Designing a minibinder against a peptidyl-prolyl cis-trans isomerase

The surface covered by this binder was a pocket lined with aromatic and aliphatic side chains, bordered by loops carrying a few charged residues. It belonged to a peptidyl-prolyl cis-trans isomerase, an enzyme that speeds rotation about the peptide bond preceding proline. Binding was never measured, and every structure and outcome here is a computed prediction.

Target sequence: MATTTPSGLQIDDVQTGSGAEAKAGRSVQVHYTGWLHDPKAPNGRGQKFDSSKDRNDPFEFSLGAGMVIRGWDEGVQGMKEGGVRVLTIPAELGYGARGAGGVIPPNATLVFEVELLKA

Starting binder: MSKEEAERKIKEIISRYVKKEISPEEMMKLIREVIRKYGLTRKEAEDMIMKGFDEAGSGTPLPMLYAILQ

Structure prediction before any mutation:
Amino acid sequence: MATTTPSGLQIDDVQTGSGAEAKAGRSVQVHYTGWLHDPKAPNGRGQKFDSSKDRNDPFEFSLGAGMVIRGWDEGVQGMKEGGVRVLTIPAELGYGARGAGGVIPPNATLVFEVELLKA
Amino acid sequence: MSKEEAERKIKEIISRYVKKEISPEEMMKLIREVIRKYGLTRKEAEDMIMKGFDEAGSGTPLPMLYAILQ
Repeated sequence: MATTTPSGLQIDDVQTGSGAEAKAGRSVQVHYTGWLHDPKAPNGRGQKFDSSKDRNDPFEFSLGAGMVIRGWDEGVQGMKEGGVRVLTIPAELGYGARGAGGVIPPNATLVFEVELLKA
Repeated sequence: MSKEEAERKIKEIISRYVKKEISPEEMMKLIREVIRKYGLTRKEAEDMIMKGFDEAGSGTPLPMLYAILQ
């Protein structure tokens, strides 16, 4: 069931995990795939721009520490190991008006599928 | 000195991170110090970071890239 937080972040828990819970202040490890949001594409998933799965390299970060875009620091909290969330992230919680690396255009809404591997 | 030197330092820091010799937090701290010391623009730093990850064979974790540049 998809919800939208006060920040404008949309969270869809597509699979609820059963293990440890991701909490701010803790290190977490995820696999993810990111797409530019496209309302005409299936599930809003337009052009893929990044995936840790393509590198076979799970991504580790300190949750809630500003080490990732704000939509992730908010949206990964509360996931349990084995869980999968789809995050639809407005530009203000992603890469803003500047975008990133010639890959993310200005003011882009993003869709991320995030699988929590370790919490 | 030069932005060539800054690029060399950033690549070394990223190589250490990819090899798991330093934490993501330490990598971010060290890269920010290089950006500040050498007066890199946001675009220059972004390009150097992405190139450093490409050379290390890792690909750039884009969710982290934005945070490094803050």

The 70-residue binder had four helices. At the start of the fourth, its Pro63 sat among target Tyr32, Val68, Trp72 and Phe112, while the second and third helices touched the surrounding loops. Each trial applied mutations to the running best, initially this design.

Trial 1. If S2N was introduced, predicted binding stayed about the same. Neither serine nor asparagine made steady contact with the target from this spot at the binder's N-terminus, and the mutation was not kept.

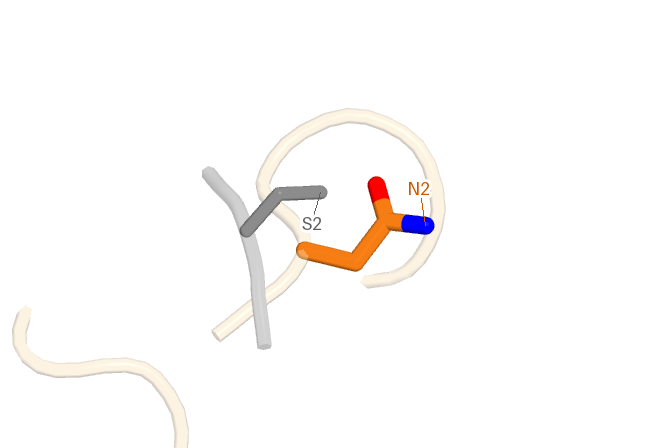
The S2N site, with no target residue near enough to draw; close-ups show old side chains in gray, new ones in orange and target residues in blue. The close-ups each come from a single predicted structure, whose polar contacts are dashed; the text follows the consensus of the predictions, so the two can differ.

Trial 2. Versus the running best, M50D+L62Y+M64K was predicted to bind worse. Binder Met50 had grazed target Gly101, Leu62 had rested against target Phe49, Asp50 and Val103, and Met64 against target Phe59. The mutant could not be placed reliably and was dropped. Swapping two greasy side chains for charged ones may have hurt, but so may the bulkier tyrosine.

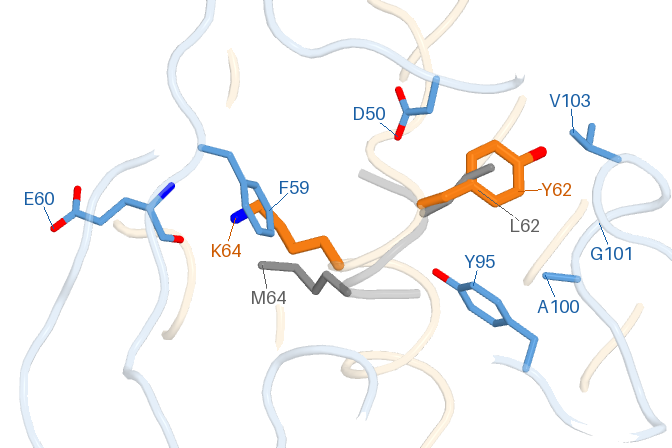
L62Y and M64K, with target residues including Asp50, Phe59, Tyr95 and Val103.

Trial 3. With L62V, the modelled binder appeared to hold the target about as tightly. Valine kept leucine's contacts, including backbone hydrogen bonds to target Asp50 and Tyr95, and added packing against target Tyr95 and Ile104. Binder Met50 also reached target Val103. The extra contacts brought no clear benefit, so leucine stayed.

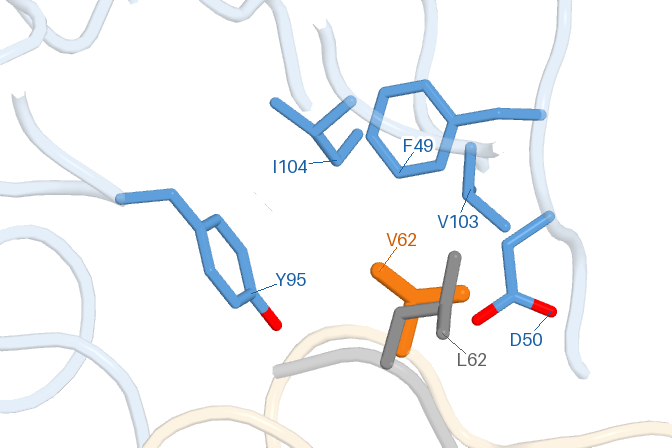
L62V among target Phe49, Asp50, Tyr95, Val103 and Ile104.

Trial 4. Introducing Y17F+E46T weakened predicted binding. Binder Tyr17 had only brushed target Phe59, whereas Glu46, in the third helix, had lain against target Ala100 and Gly101 and hydrogen-bonded to the latter's backbone. Threonine may have been too short to reach that loop, though the rejected mutant gave no trustworthy structure to check.

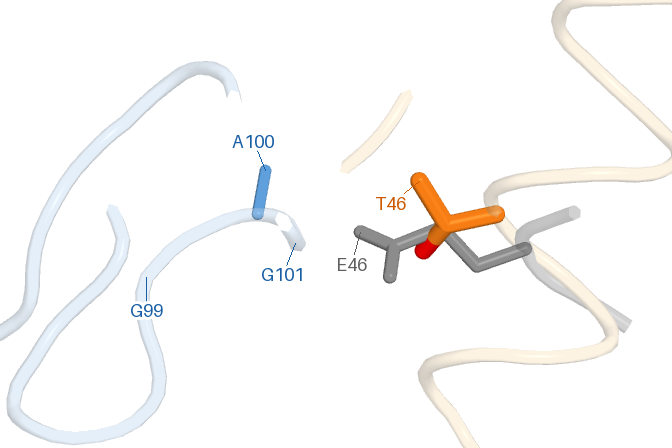
E46T beside target Gly99, Ala100 and Gly101.

Trial 5. Compared with the running best, A67M was predicted to bind about equally well. The binder's alanine, in the fourth helix, had touched target Met67 and Val68, and methionine extended that to target Gly66 and Ile69. Meanwhile, binder Leu62 lost its hydrogen bond to target Tyr95 and its contact with target Val103. Gains and losses may have cancelled, and alanine remained.

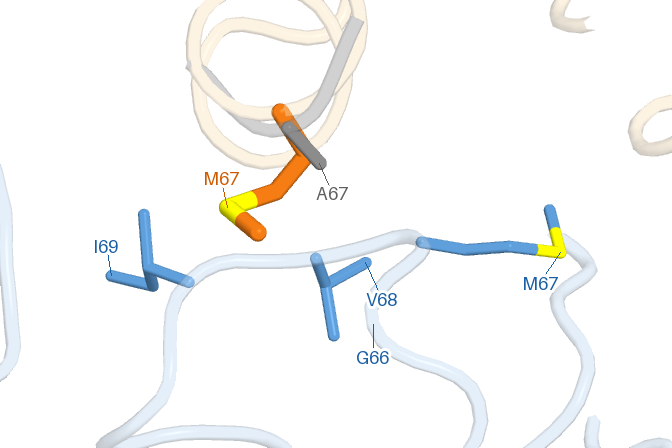
A67M alongside target Gly66, Met67, Val68 and Ile69.

Trial 6. With K37E, the binder was expected to bind about as tightly as before. This charge reversal in the second helix probably mattered little because neither side chain engaged the target consistently. It was not carried forward.

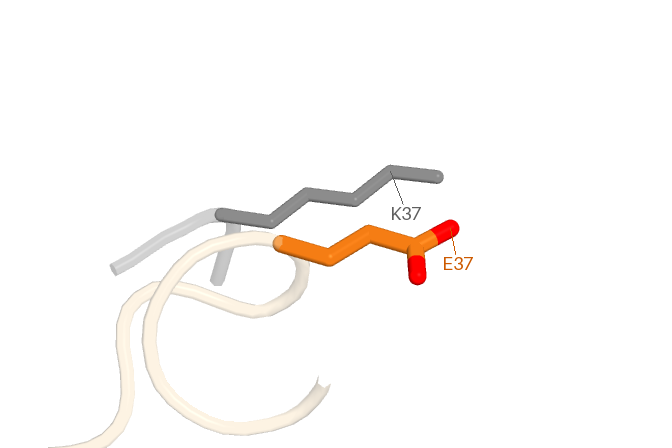
K37E, with no target residue close enough to show.

Trial 7. If G59D+L62A was introduced, computed binding weakened. Binder Gly59, in the loop before the fourth helix, had lightly touched target Arg55. Aspartate may have restricted that loop, while alanine offered less surface than leucine to target Phe49 and Val103. The mutant's placement was uncertain, neither explanation could be isolated, and the pair was discarded.

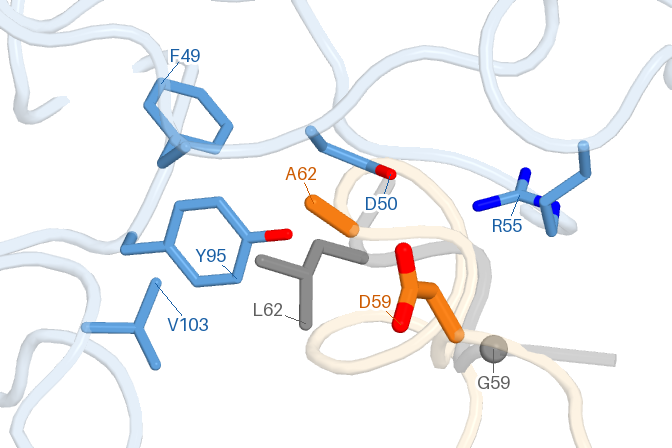
L62A and G59D with target Phe49, Asp50, Arg55, Tyr95 and Val103.

Trial 8. Against the running best, E46Q came out about level in predicted binding. Glutamine kept the hydrogen bond to the backbone of target Gly101 and the packing against target Ala100, while binder Arg42 gained a hydrogen bond to the backbone of target Gly99. Reach and hydrogen bonding seemed to matter more here than charge. Glutamate was retained.

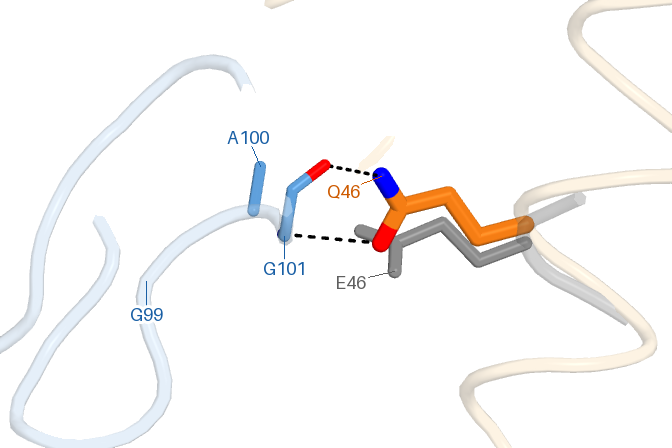
E46Q next to target Gly99, Ala100 and Gly101.

Trial 9. With S58I, the binder was predicted to bind less tightly. Its loop residue Ser58 had made only glancing contact with target Arg55, and no dependable arrangement emerged for the mutant, so the contacts did not explain the loss. Serine stayed.

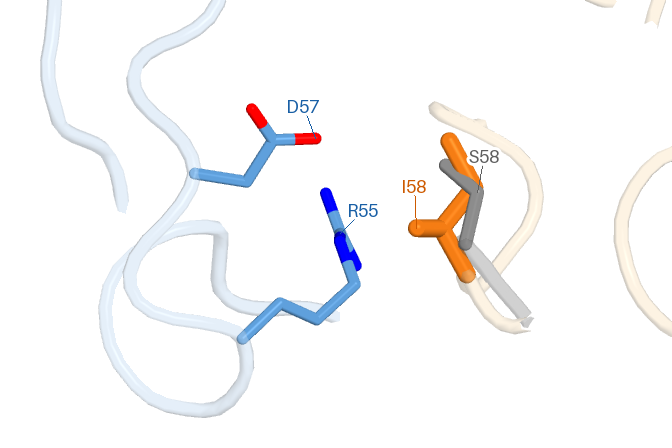
S58I near target Arg55 and Asp57.

Trial 10. Introducing G59D+M64Q lowered the expected binding strength. Glutamine put a polar amide where binder Met64 had leaned on target Phe59, and aspartate again replaced the binder's flexible Gly59. Either could have been responsible, since G59D had not been tested alone and the complex could not be modelled with confidence. Both were dropped.

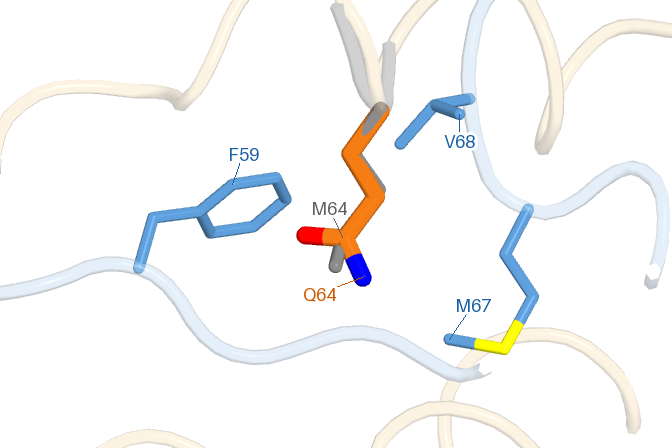
M64Q with target Phe59, Met67 and Val68.

Trial 11. Versus the running best, Y17F+L62F was computed to bind about as well. Binder Phe62 preserved both backbone hydrogen bonds and lay against target Phe49, Asp50, Ala100, Val103 and Ile104, suggesting room for a larger hydrophobic group. Binder Phe17 made no lasting contact, and its tolerance here pointed toward E46T as the problem in trial 4. The pair was not adopted.

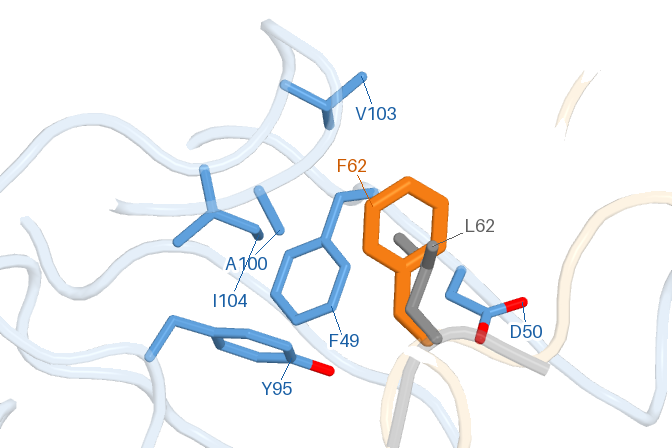
L62F among target Phe49, Asp50, Tyr95, Ala100, Val103 and Ile104.

Trial 12. With I14V+P24L, the modelled binder appeared to grip the target more tightly. In the binder's second helix, Pro24 had touched only target Met67, but leucine also reached target Phe59 and Phe61. Covering those aromatic rings was the likelier source of the gain, as binder position 14 had no steady target contact before or after, although the mutations were not separated. This became the running best.

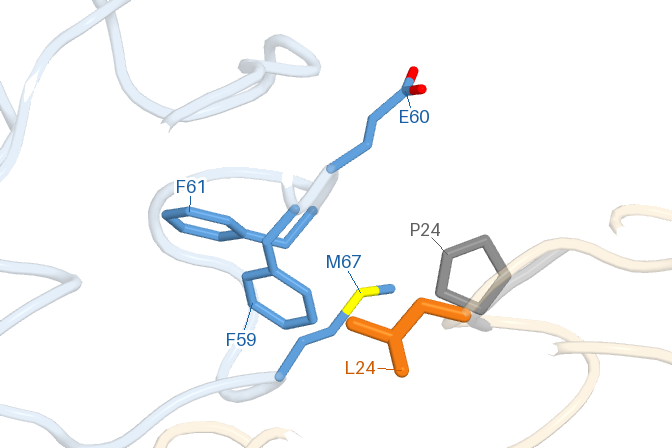
P24L beside target Phe59, Glu60, Phe61 and Met67.

Trial 13. If E12K+M28Q+A67G was added, predicted binding improved. Binder Gln28 lay against target Met67, as methionine had, and also hydrogen-bonded to its backbone. Binder Gly67 only skimmed the loop that alanine had pressed against, and position 12 stayed out of contact. Elsewhere, binder Pro61 gained target Arg55, while Tyr66 exchanged target Tyr95 for Val68. The new hydrogen bond was a plausible but unproven cause, and all three mutations were carried forward.

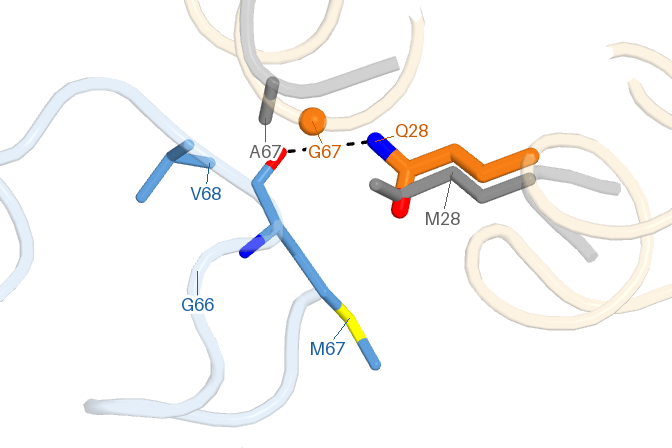
A67G and M28Q with target Gly66, Met67 and Val68.

Trial 14. Relative to the running best, E25I+P61E was predicted to bind far worse. Binder Ile25 touched target Met67, as glutamate had. Binder Glu61 still met target Phe59, but gave up proline's packing against target Arg55 and brought a negative charge close to target Asp57. Repulsion and a looser loop may both have contributed, and the pair was rejected.

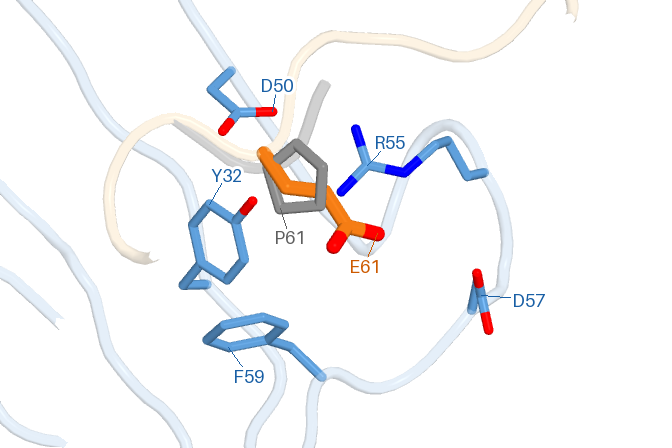
P61E with target Tyr32, Asp50, Arg55, Asp57 and Phe59.

Trial 15. With K20M+L62K+P63A, the binder was expected to bind far less tightly. These mutations removed the salt bridge from binder Lys20 to target Asp57, put a charge in binder Leu62's largely hydrophobic niche, and took the Pro63 ring out of the target's aromatic pocket. Any of these could have been costly. No credible binding arrangement emerged, and none of the three was kept.

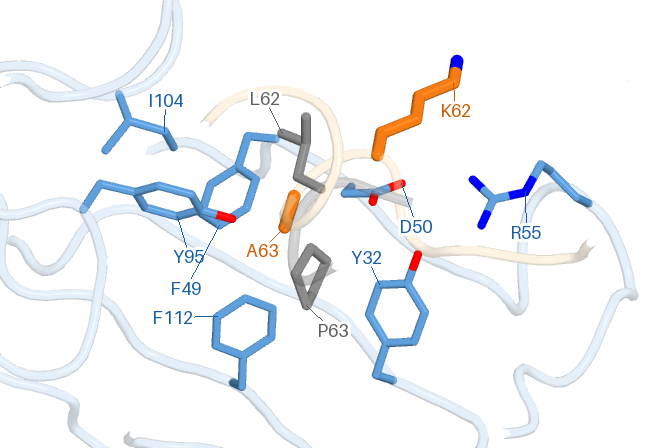
P63A and L62K with target residues including Tyr32, Phe49, Tyr95 and Phe112.

Trial 16. Introducing Y66P strengthened predicted binding. Binder Tyr66 had contacted target Val68, Ile69 and Arg70, whereas proline nestled against target Ile69 and Tyr95. The compact ring may have fitted that hydrophobic spot better or steadied the local backbone. The gain came despite binder Arg42 losing a hydrogen bond to target Gly99, and this design became the running best.

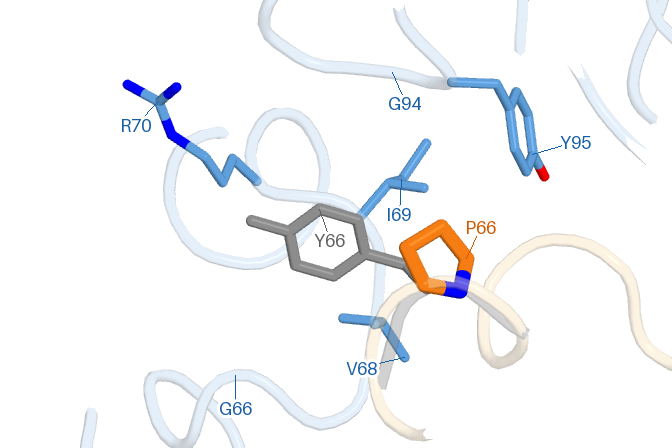
Y66P with target residues including Val68, Ile69, Arg70 and Tyr95.

Trial 17. Versus the running best, G59T+M64F was computed to bind much worse. Binder Thr59 gained a hydrogen bond to target Arg55, but Phe64 only grazed target Phe59, Met67 and Val68, where methionine had packed against the first of these. A rigid ring may have fitted poorly, or the binder's loop may have needed glycine. The pair was discarded.

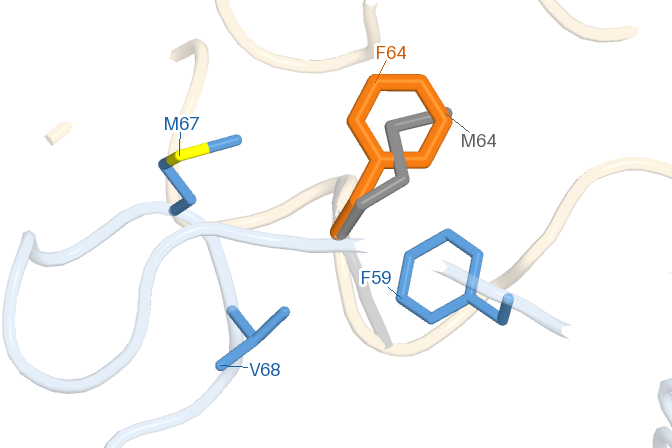
M64F near target Phe59, Met67 and Val68.

Trial 18. With P61D, the modelled binder appeared to hold the target far less tightly. Aspartate kept contact with target Phe59 and even formed a salt bridge with target Arg55 and a hydrogen bond to target Tyr32, so the contacts alone did not explain the drop. Lost backbone rigidity or the cost of partly burying a charge would fit both this result and trial 14. Proline stayed.

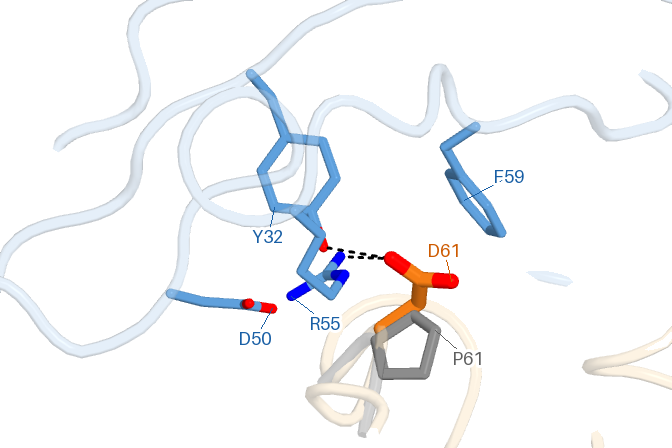
P61D among target Tyr32, Asp50, Arg55 and Phe59.

Trial 19. If T60A+P61F+L62Q was introduced, predicted binding weakened sharply. Binder position 60 remained a marginal contact, but Phe61 lay against target Tyr95, Ala100 and Ile104, away from proline's former partners. Binder Gln62 lacked leucine's backbone hydrogen bonds, and Pro63 lost target Phe112 while gaining target Phe59. The whole segment seemed to have shifted in the pocket, and the set was rejected.

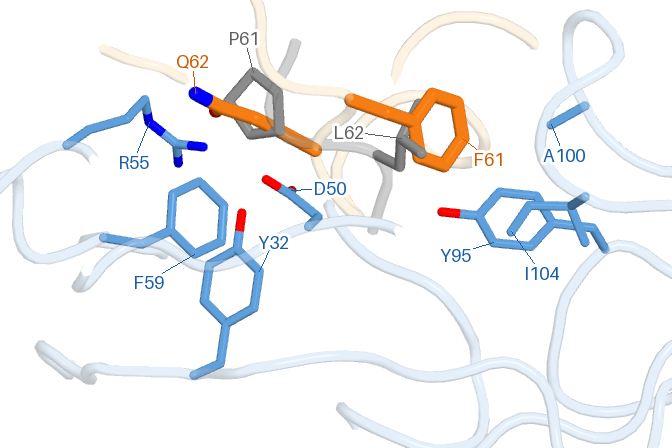
L62Q and P61F with target residues including Asp50, Phe59, Tyr95 and Ile104.

The best design overall came from trial 16. It carried E12K+I14V+P24L+M28Q+Y66P+A67G and was predicted to bind far better than the starting binder.

Final binder: MSKEEAERKIKKIVSRYVKKEISLEEMQKLIREVIRKYGLTRKEAEDMIMKGFDEAGSGTPLPMLPGILQ

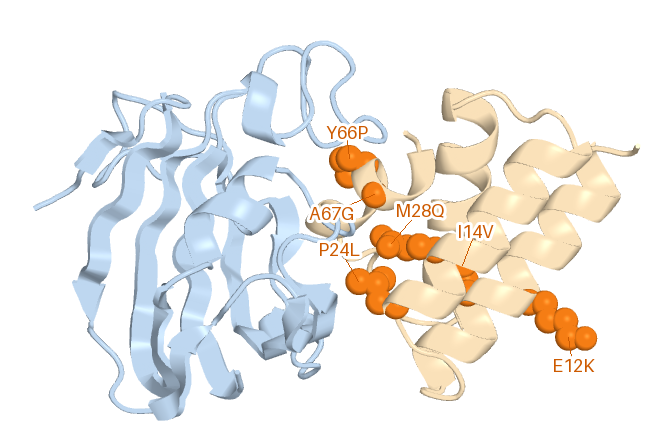
The final complex, with the target in pale blue, the binder in pale orange and side chains that differ from the start as orange spheres.

For this target, the predictions favored a hydrophobic binder segment, Pro61 to Met64, seated in the pocket. Pro63 sat against target Tyr32, Trp72 and Phe112 and made a backbone hydrogen bond with target Ile69, while Pro61 and Met64 covered target Phe59. Binder position 62 accepted leucine, valine or phenylalanine, each preserving backbone hydrogen bonds to target Asp50 and Tyr95.

The predicted gains came around that core. Proline at binder position 66 was the only one traced to a single mutation. Leucine at 24, on the target's Phe59, Phe61 and Met67 patch, and glutamine at 28, bonded to the target's Met67 backbone, each arrived with other changes. Binder position 46 appeared to suit a long polar side chain reaching target Gly101, and binder Lys20 paired with target Asp57.

The predictions argued against replacing binder Pro61, putting charges into positions 61 to 64, or adding bulk at 58 and 59, although much of that evidence came from combined mutations. They favored keeping the core's shape and refining the fit around it, since even a new salt bridge and hydrogen bond did not make up for losing Pro61.